Mutating a nanobody against ribosomal silencing factor RsfS

Target, ribosomal silencing factor RsfS: MTTEAQVIKTQLPNPPPSVPALLASVHAALEELKAKDAVEIDVRGKSSVADYLVIASGTSTRHVKSIGDEVVRFAKDLGVMPLGVEGEREAEWVLVDLGDVIVHVMLPRVREFYALERLWTVGDQPPSSADGEQQEAG

Starting nanobody, numbered sequentially rather than by an antibody scheme: QVQLVQSGGGLVQAGGSLRLSCAASVRLASIRSMGWYRQAPGKQRELVADINLGGRTNYADSGKGRFTISRDNAKNTVYLQMNRLKPEDTAVYYCHAELMPRPGGEAWGQGTQVTVSS

No experiment stands behind the structures or binding outcomes below; all are computed predictions.

1. Mutant R56N was predicted to be an equivalent binder. In the binder's CDR2, R56 had only grazed target Q125, and the asparagine likewise just brushed target L119 and D124. Binder L53 lost its packing on target L119, at no evident cost. Position 56 appeared peripheral, and the starting sequence remained the working design.

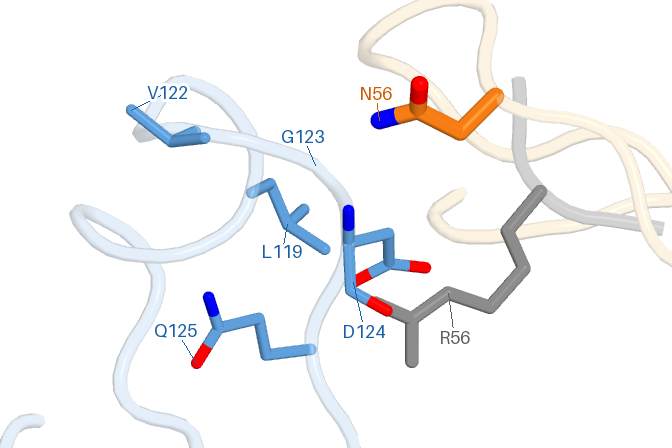
R56N near target L119, D124 and Q125, with the old side chain gray, the new one orange and target residues blue. Each close-up shows one of several predicted models, with close polar atoms joined by dashes; a bond that most other predictions lack is treated as absent in the text.

2. The combination R27K/E98R/P101E was predicted to reduce affinity greatly, and no reliable complex emerged. In CDR1, R27 had packed on target V49, L83 and D97 and formed a salt bridge with D97. In CDR3, P101 had rested against target E86, G87, W93, V94 and L95, while E98 only skimmed target Y114. A glutamate beside target E86 could have been repelled, but the three mutations could not be separated. None was kept.

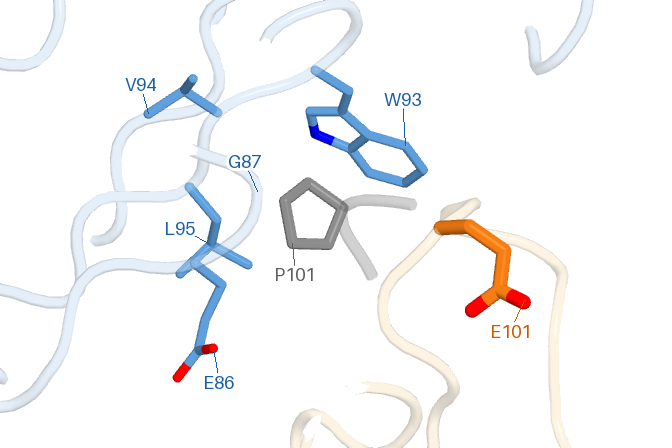
P101E with target E86, G87, W93, V94 and L95.

3. The interaction made by mutant P101M was computed to be far weaker than that of the working design, with no dependable binding position. Methionine is nonpolar, so hydrophobicity alone did not suffice here. Proline's compact ring probably suited the patch around target W93 and L95 while also restraining the CDR3 backbone. P101 stayed.

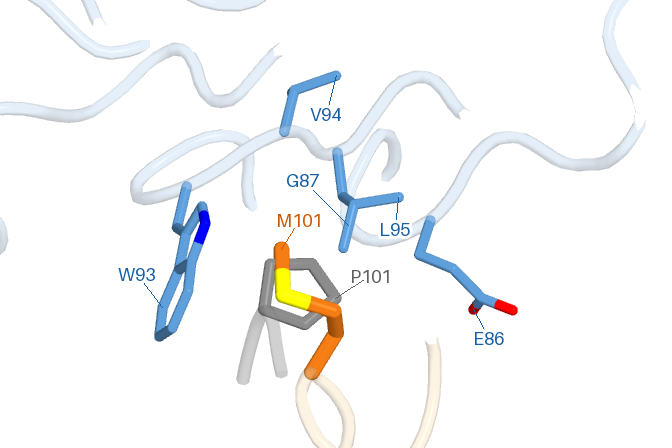
P101M beside target E86, W93 and L95.

4. For mutant L53V/G54L/R102I, predicted affinity fell sharply, and the model could not place the binder with confidence. Binder L53 had packed on target L119 and W120, with G54 lying lightly against those residues and target K46. R102 had made only glancing contact with target W93 and Y114. Shortening the leucine or crowding the glycine site might have disturbed CDR2, though neither was tested alone. The mutant was dropped.

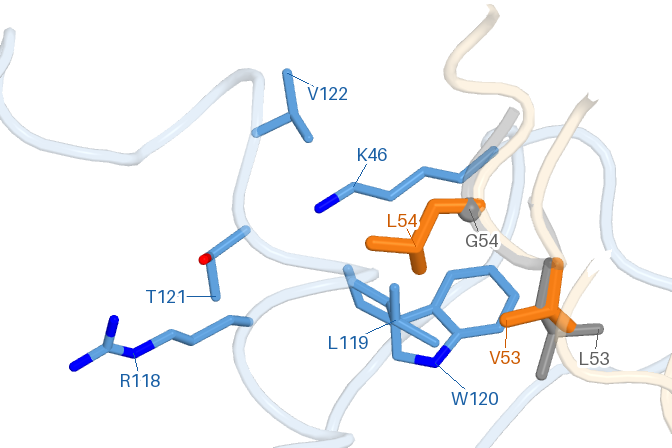
G54L and L53V, laid onto the earlier pose, near target K46, L119 and W120.

5. For R27F/N52D/R102G, the predicted binding outlook was strongly negative, again without a credible complex. Phenylalanine at binder position 27 could offer a nonpolar surface to target V49 and L83, but no charge to pair with D97. Binder N52 had been marginal at target L119, as had R102 at target W93 and Y114. The missing salt bridge was a plausible but unproven cause, and the working design stood.

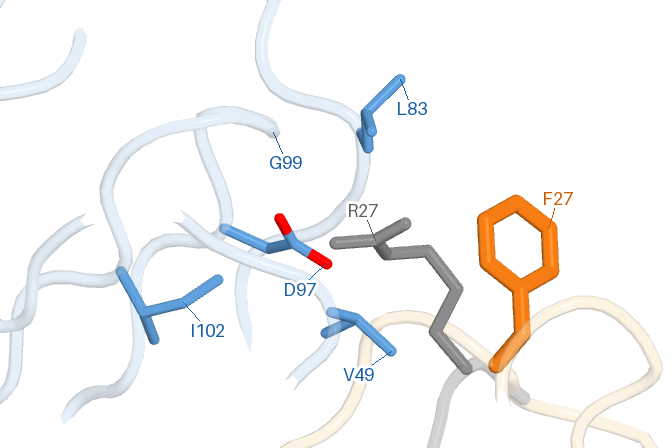
R27F, laid onto the earlier pose, with target V49, L83 and D97.

6. According to the structural model, R27S/L53V/P103M greatly decreased binding and left the pose undetermined. It altered a contact in each binder loop: R27 at target D97, L53 at target L119 and W120, and P103 at target Y114. Serine had neither arginine's reach nor its charge, but any of the three mutations could have contributed. All were discarded.

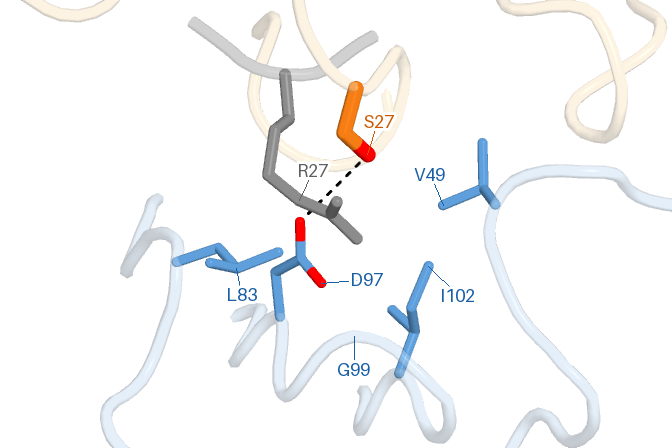
R27S with target V49, L83, D97 and I102.

7. Mutant S30N was predicted to be an improved binder. In CDR1, S30 had brushed target L95, and the longer asparagine also reached E86, although both contacts were faint. Binder framework residue N73 gained a hydrogen bond to the backbone of target S48. The benefit may therefore have been indirect, since the new side chain's own contacts explained little. S30N entered the working design.

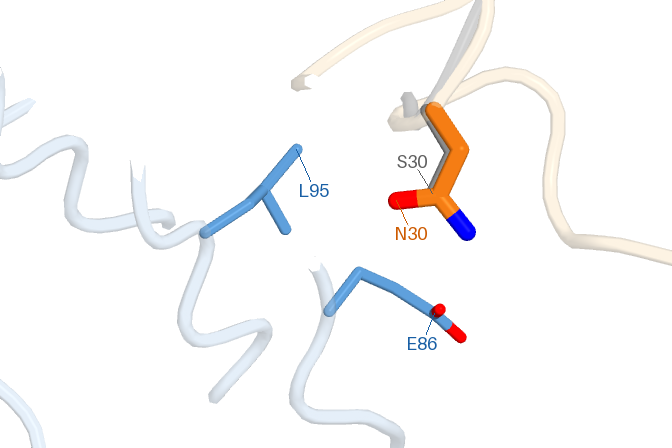
S30N beside target E86 and L95.

8. The single mutation R27H was predicted to be strongly affinity-reducing, and yielded no trustworthy pose. Binder R27 had been packing on target L83 and D97 and pairing with the D97 carboxylate. Histidine is shorter and mostly uncharged at neutral pH. This mutant isolated position 27 and, in keeping with the lysine, phenylalanine and serine combinations, suggested a need for arginine's long, charged side chain. R27 was retained.

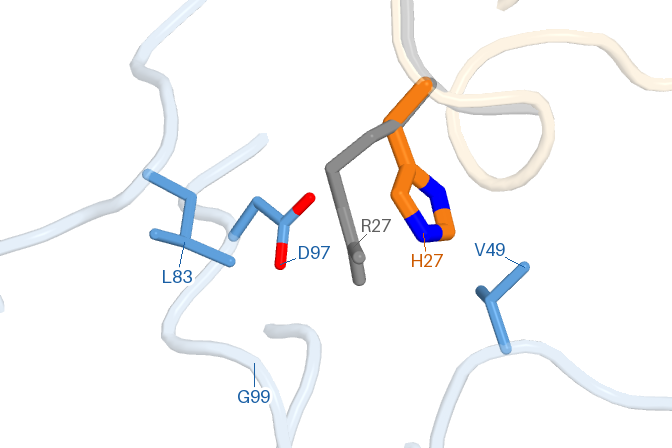
R27H, laid onto the earlier pose, near target V49, L83, D97 and G99.

9. The modelled interaction of mutant A29S/N30R/R102S gained strength over the working design. Binder S29 kept alanine's packing on target I102 and added a hydrogen bond to D97. R30 turned faint contacts into packing on target E86 and L95, with a salt bridge to E86. S102 grazed target Y114, where arginine had by then held no stable contact, and binder M100 lost its packing on target L95. The new bonds to two acidic residues offered a likely explanation, though individual credit could not be assigned. All three mutations were carried forward.

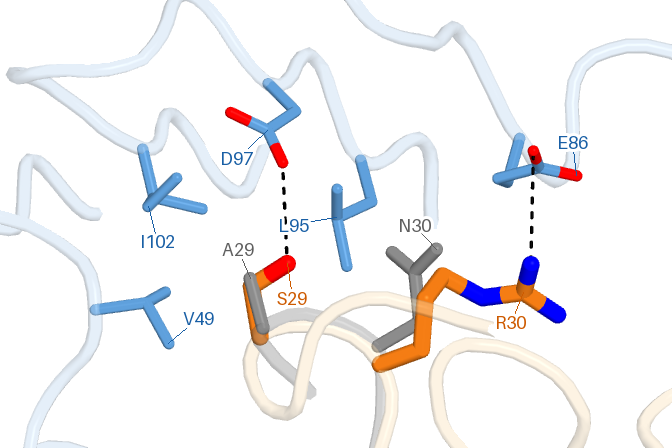
A29S and N30R with target E86, L95, D97 and I102.

10. With G54L/R56Y/P103T, computed affinity dropped steeply and no convincing complex was found. Binder G54 had lain close to target L119 and W120, R56 had loosely met target V122, Q125 and Q134, and P103 had packed on target Y114. This was the second unfavorable combination containing G54L, consistent with limited room there, but the loss of the proline could equally have mattered. The working design was unchanged.

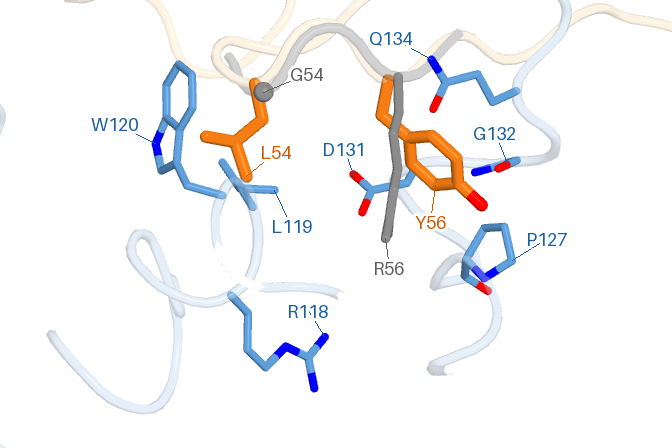
R56Y and G54L, laid onto the earlier pose, near target L119, W120 and Q134.

11. For R32L, the predicted binding outlook was positive. In CDR1, R32 had packed on target Y114 and hydrogen-bonded to its backbone; leucine kept only the packing. The contacts alone did not explain the gain. Possibly a nonpolar side chain was cheaper to bury beside the aromatic ring than a charged one, which must shed bound water. L32 joined the working design.

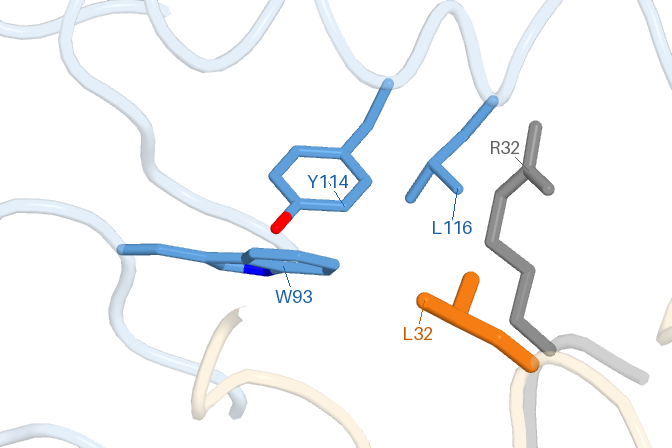
R32L with target W93, Y114 and L116.

12. According to the structural model, L53Y/T57S/N58D increased binding. Binder Y53 preserved the packing on target L119 and W120, extended it to the target's own L53 and H104, and hydrogen-bonded to H104. Binder positions 57 and 58 gave up faint contacts with target Q134, and R56 stopped packing there. The pose shifted, with binder S102 settling against target W93 and Y114 and N73 gaining a hydrogen bond to the target S47 backbone. Tyrosine's large ring and polar tip seemed the likeliest source of the gain, though it was not introduced alone. The whole set was adopted.

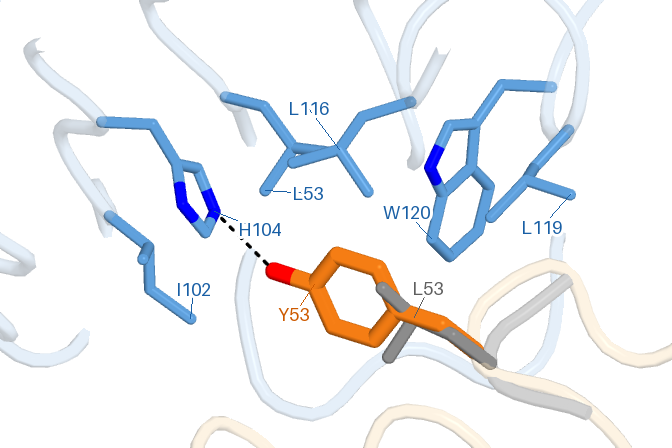
L53Y among target L53, H104, L119 and W120.

13. Mutant P103A was predicted to be a severely impaired binder. P103, which now packed on target E90, gave way to an alanine that scarcely reached target E86. As the pose moved, binder R27 lost a hydrogen bond to the target G99 backbone, R30 its packing on E86, and M100 its packing on H104. New packing, including binder L32 on target W93, did not compensate. Such widespread effects suggested that the proline held CDR3 in shape, and it was kept.

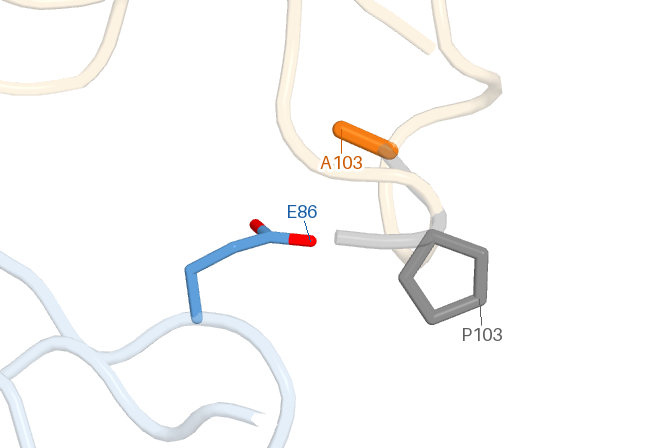
P103A near target E86, with the old binder laid onto the new pose.

14. The combination R30L/Y53I/G54N was predicted to reduce affinity greatly. Binder L30 packed on target E86 and L95 but could not form the salt bridge. I53 retained only target W120 from tyrosine's contacts. N54 packed on target L119 and W120 and hydrogen-bonded to the L119 backbone, yet the shifted pose also cost binder L32 its packing on target Y114 and R27 its bond to G99. The losses apparently outweighed the additions, and the mutant was set aside.

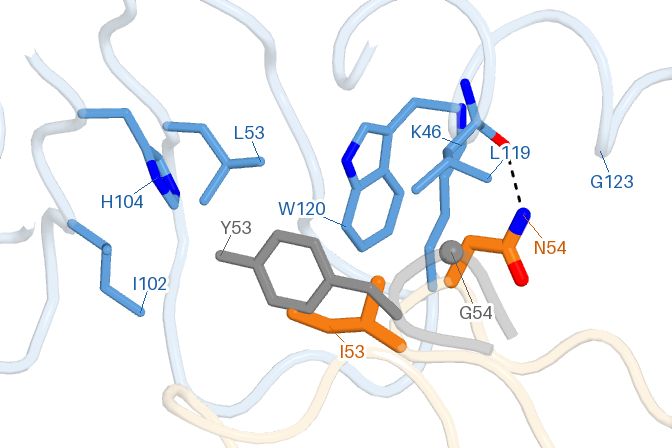
Y53I and G54N with target L53, H104, L119 and W120.

15. The interaction made by R30L/Y53A/S57T was computed to lose strength against the working design. The salt bridge to target E86 again disappeared, binder A53 packed only on target W120, and position 57 still made no lasting contact. In the altered pose, binder S102 lost its packing on target W93 and Y114, and P103 moved from target E90 to Y114. The decline was milder than in the previous mutant despite the smaller residue at 53, so size there could not be the whole explanation. Nothing was carried forward.

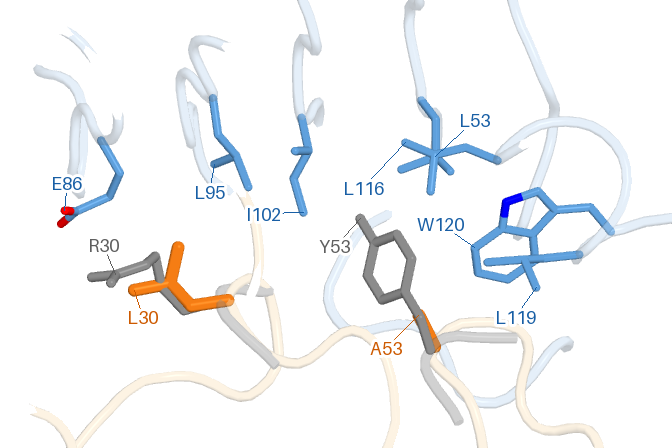
Y53A and R30L with target E86, L95, L119 and W120.

16. For L28W/D58K/P103L, predicted affinity went down. In CDR1, L28 had only skimmed target V49, whereas tryptophan packed on V49, A50, I102 and W120. Binder K58 grazed target A137, and L103 lay on target E86 instead of E90. The binder repositioned, gaining a salt bridge from R30 to target D97 but losing hydrogen bonds from R27, R71 and N73 to the target backbone at G99, S47 and S48, respectively. Either the added bulk or the missing proline could have displaced it. The working design stood.

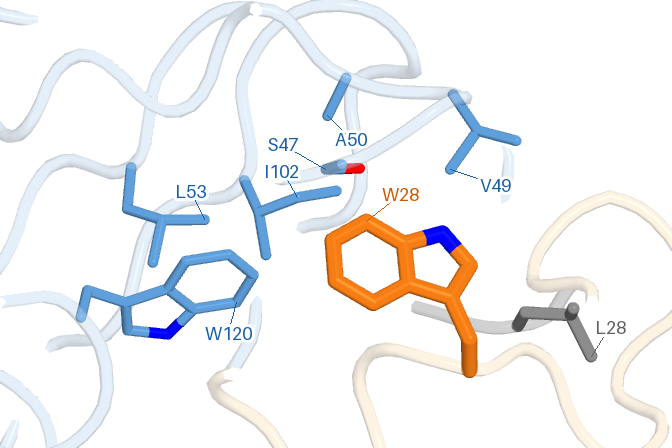
L28W against target V49, A50, I102 and W120.

17. For Y53D, the predicted binding outlook was strongly negative. The pose shifted, and aspartate packed on and hydrogen-bonded to target W120 but lost tyrosine's contacts with target L53, H104 and L119. A short, charged side chain was probably ill suited to this largely nonpolar site. This single mutation supported the importance of binder Y53, which remained.

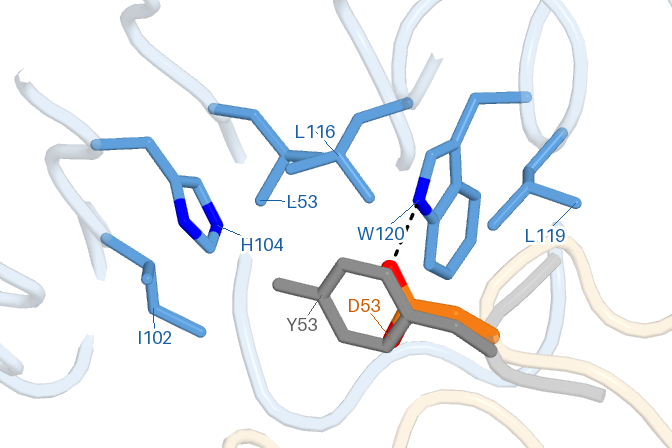
Y53D among target L53, H104, L119 and W120.

18. According to the structural model, S102K left binding about the same. Despite a shift in pose, lysine packed on target W93 and Y114 just as serine had. Its charge found no new partner, and the position appeared to accept either length. The working design kept S102.

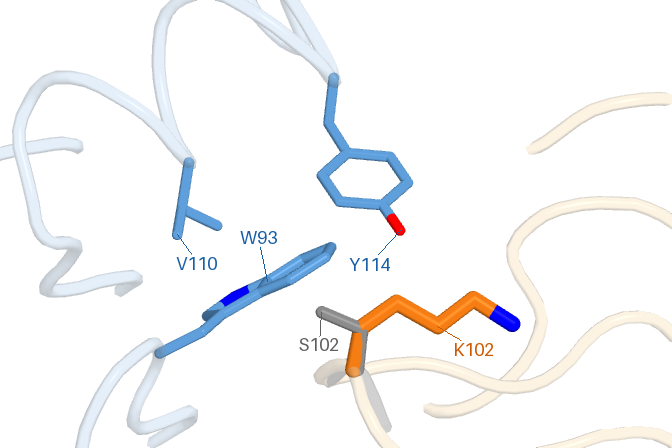
S102K with target W93, V110 and Y114.

The best design overall was the one reached with mutant 12. It carried A29S/S30R/R32L/L53Y/T57S/N58D/R102S relative to the start, had a confidently modelled interface, and was predicted to bind far better than the starting nanobody.

Final sequence: QVQLVQSGGGLVQAGGSLRLSCAASVRLSRILSMGWYRQAPGKQRELVADINYGGRSDYADSGKGRFTISRDNAKNTVYLQMNRLKPEDTAVYYCHAELMPSPGGEAWGQGTQVTVSS

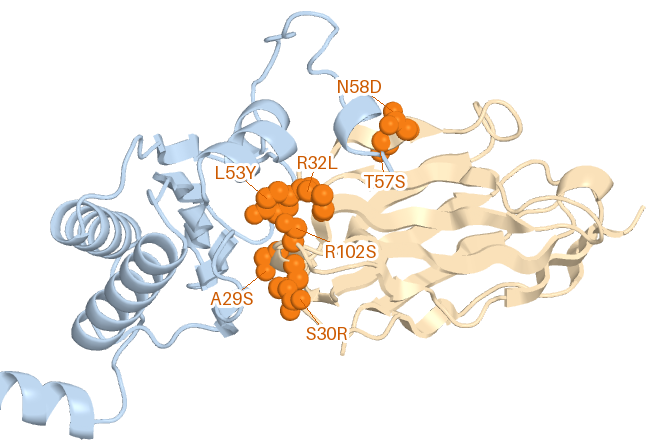
The final complex, with the target pale blue, the binder pale orange and side chains that differ from the start as orange spheres.

Against RsfS, the predictions favored a CDR1 that complemented two acidic target residues: R27 and the small hydrogen-bonding S29 at D97, and R30 at E86, although the latter two were never tested singly. They favored nonpolar leucine at binder position 32 against target Y114, and tyrosine at 53, large enough to span target L53, L119 and W120 while bonding to H104. In CDR3, they favored prolines at 101 and 103, beside target W93 and L95 and target E90, respectively. Binder M100 on target W93 and H104, and framework R71 and N73 at target S47 and S48, also carried the interface but were never varied. Binder positions 56 and 102 tolerated some change, and 57 and 58 ended without stable contacts.

The predictions disfavored replacing R27 or either proline, and putting a short acidic residue at 53. Less certainly, since these came only in combinations, they disfavored aliphatic residues in place of Y53, leucine in place of R30, and added bulk at 28 or 54. Extra contacts were not favored when they came with a displaced binder and the loss of its established salt bridges or backbone hydrogen bonds.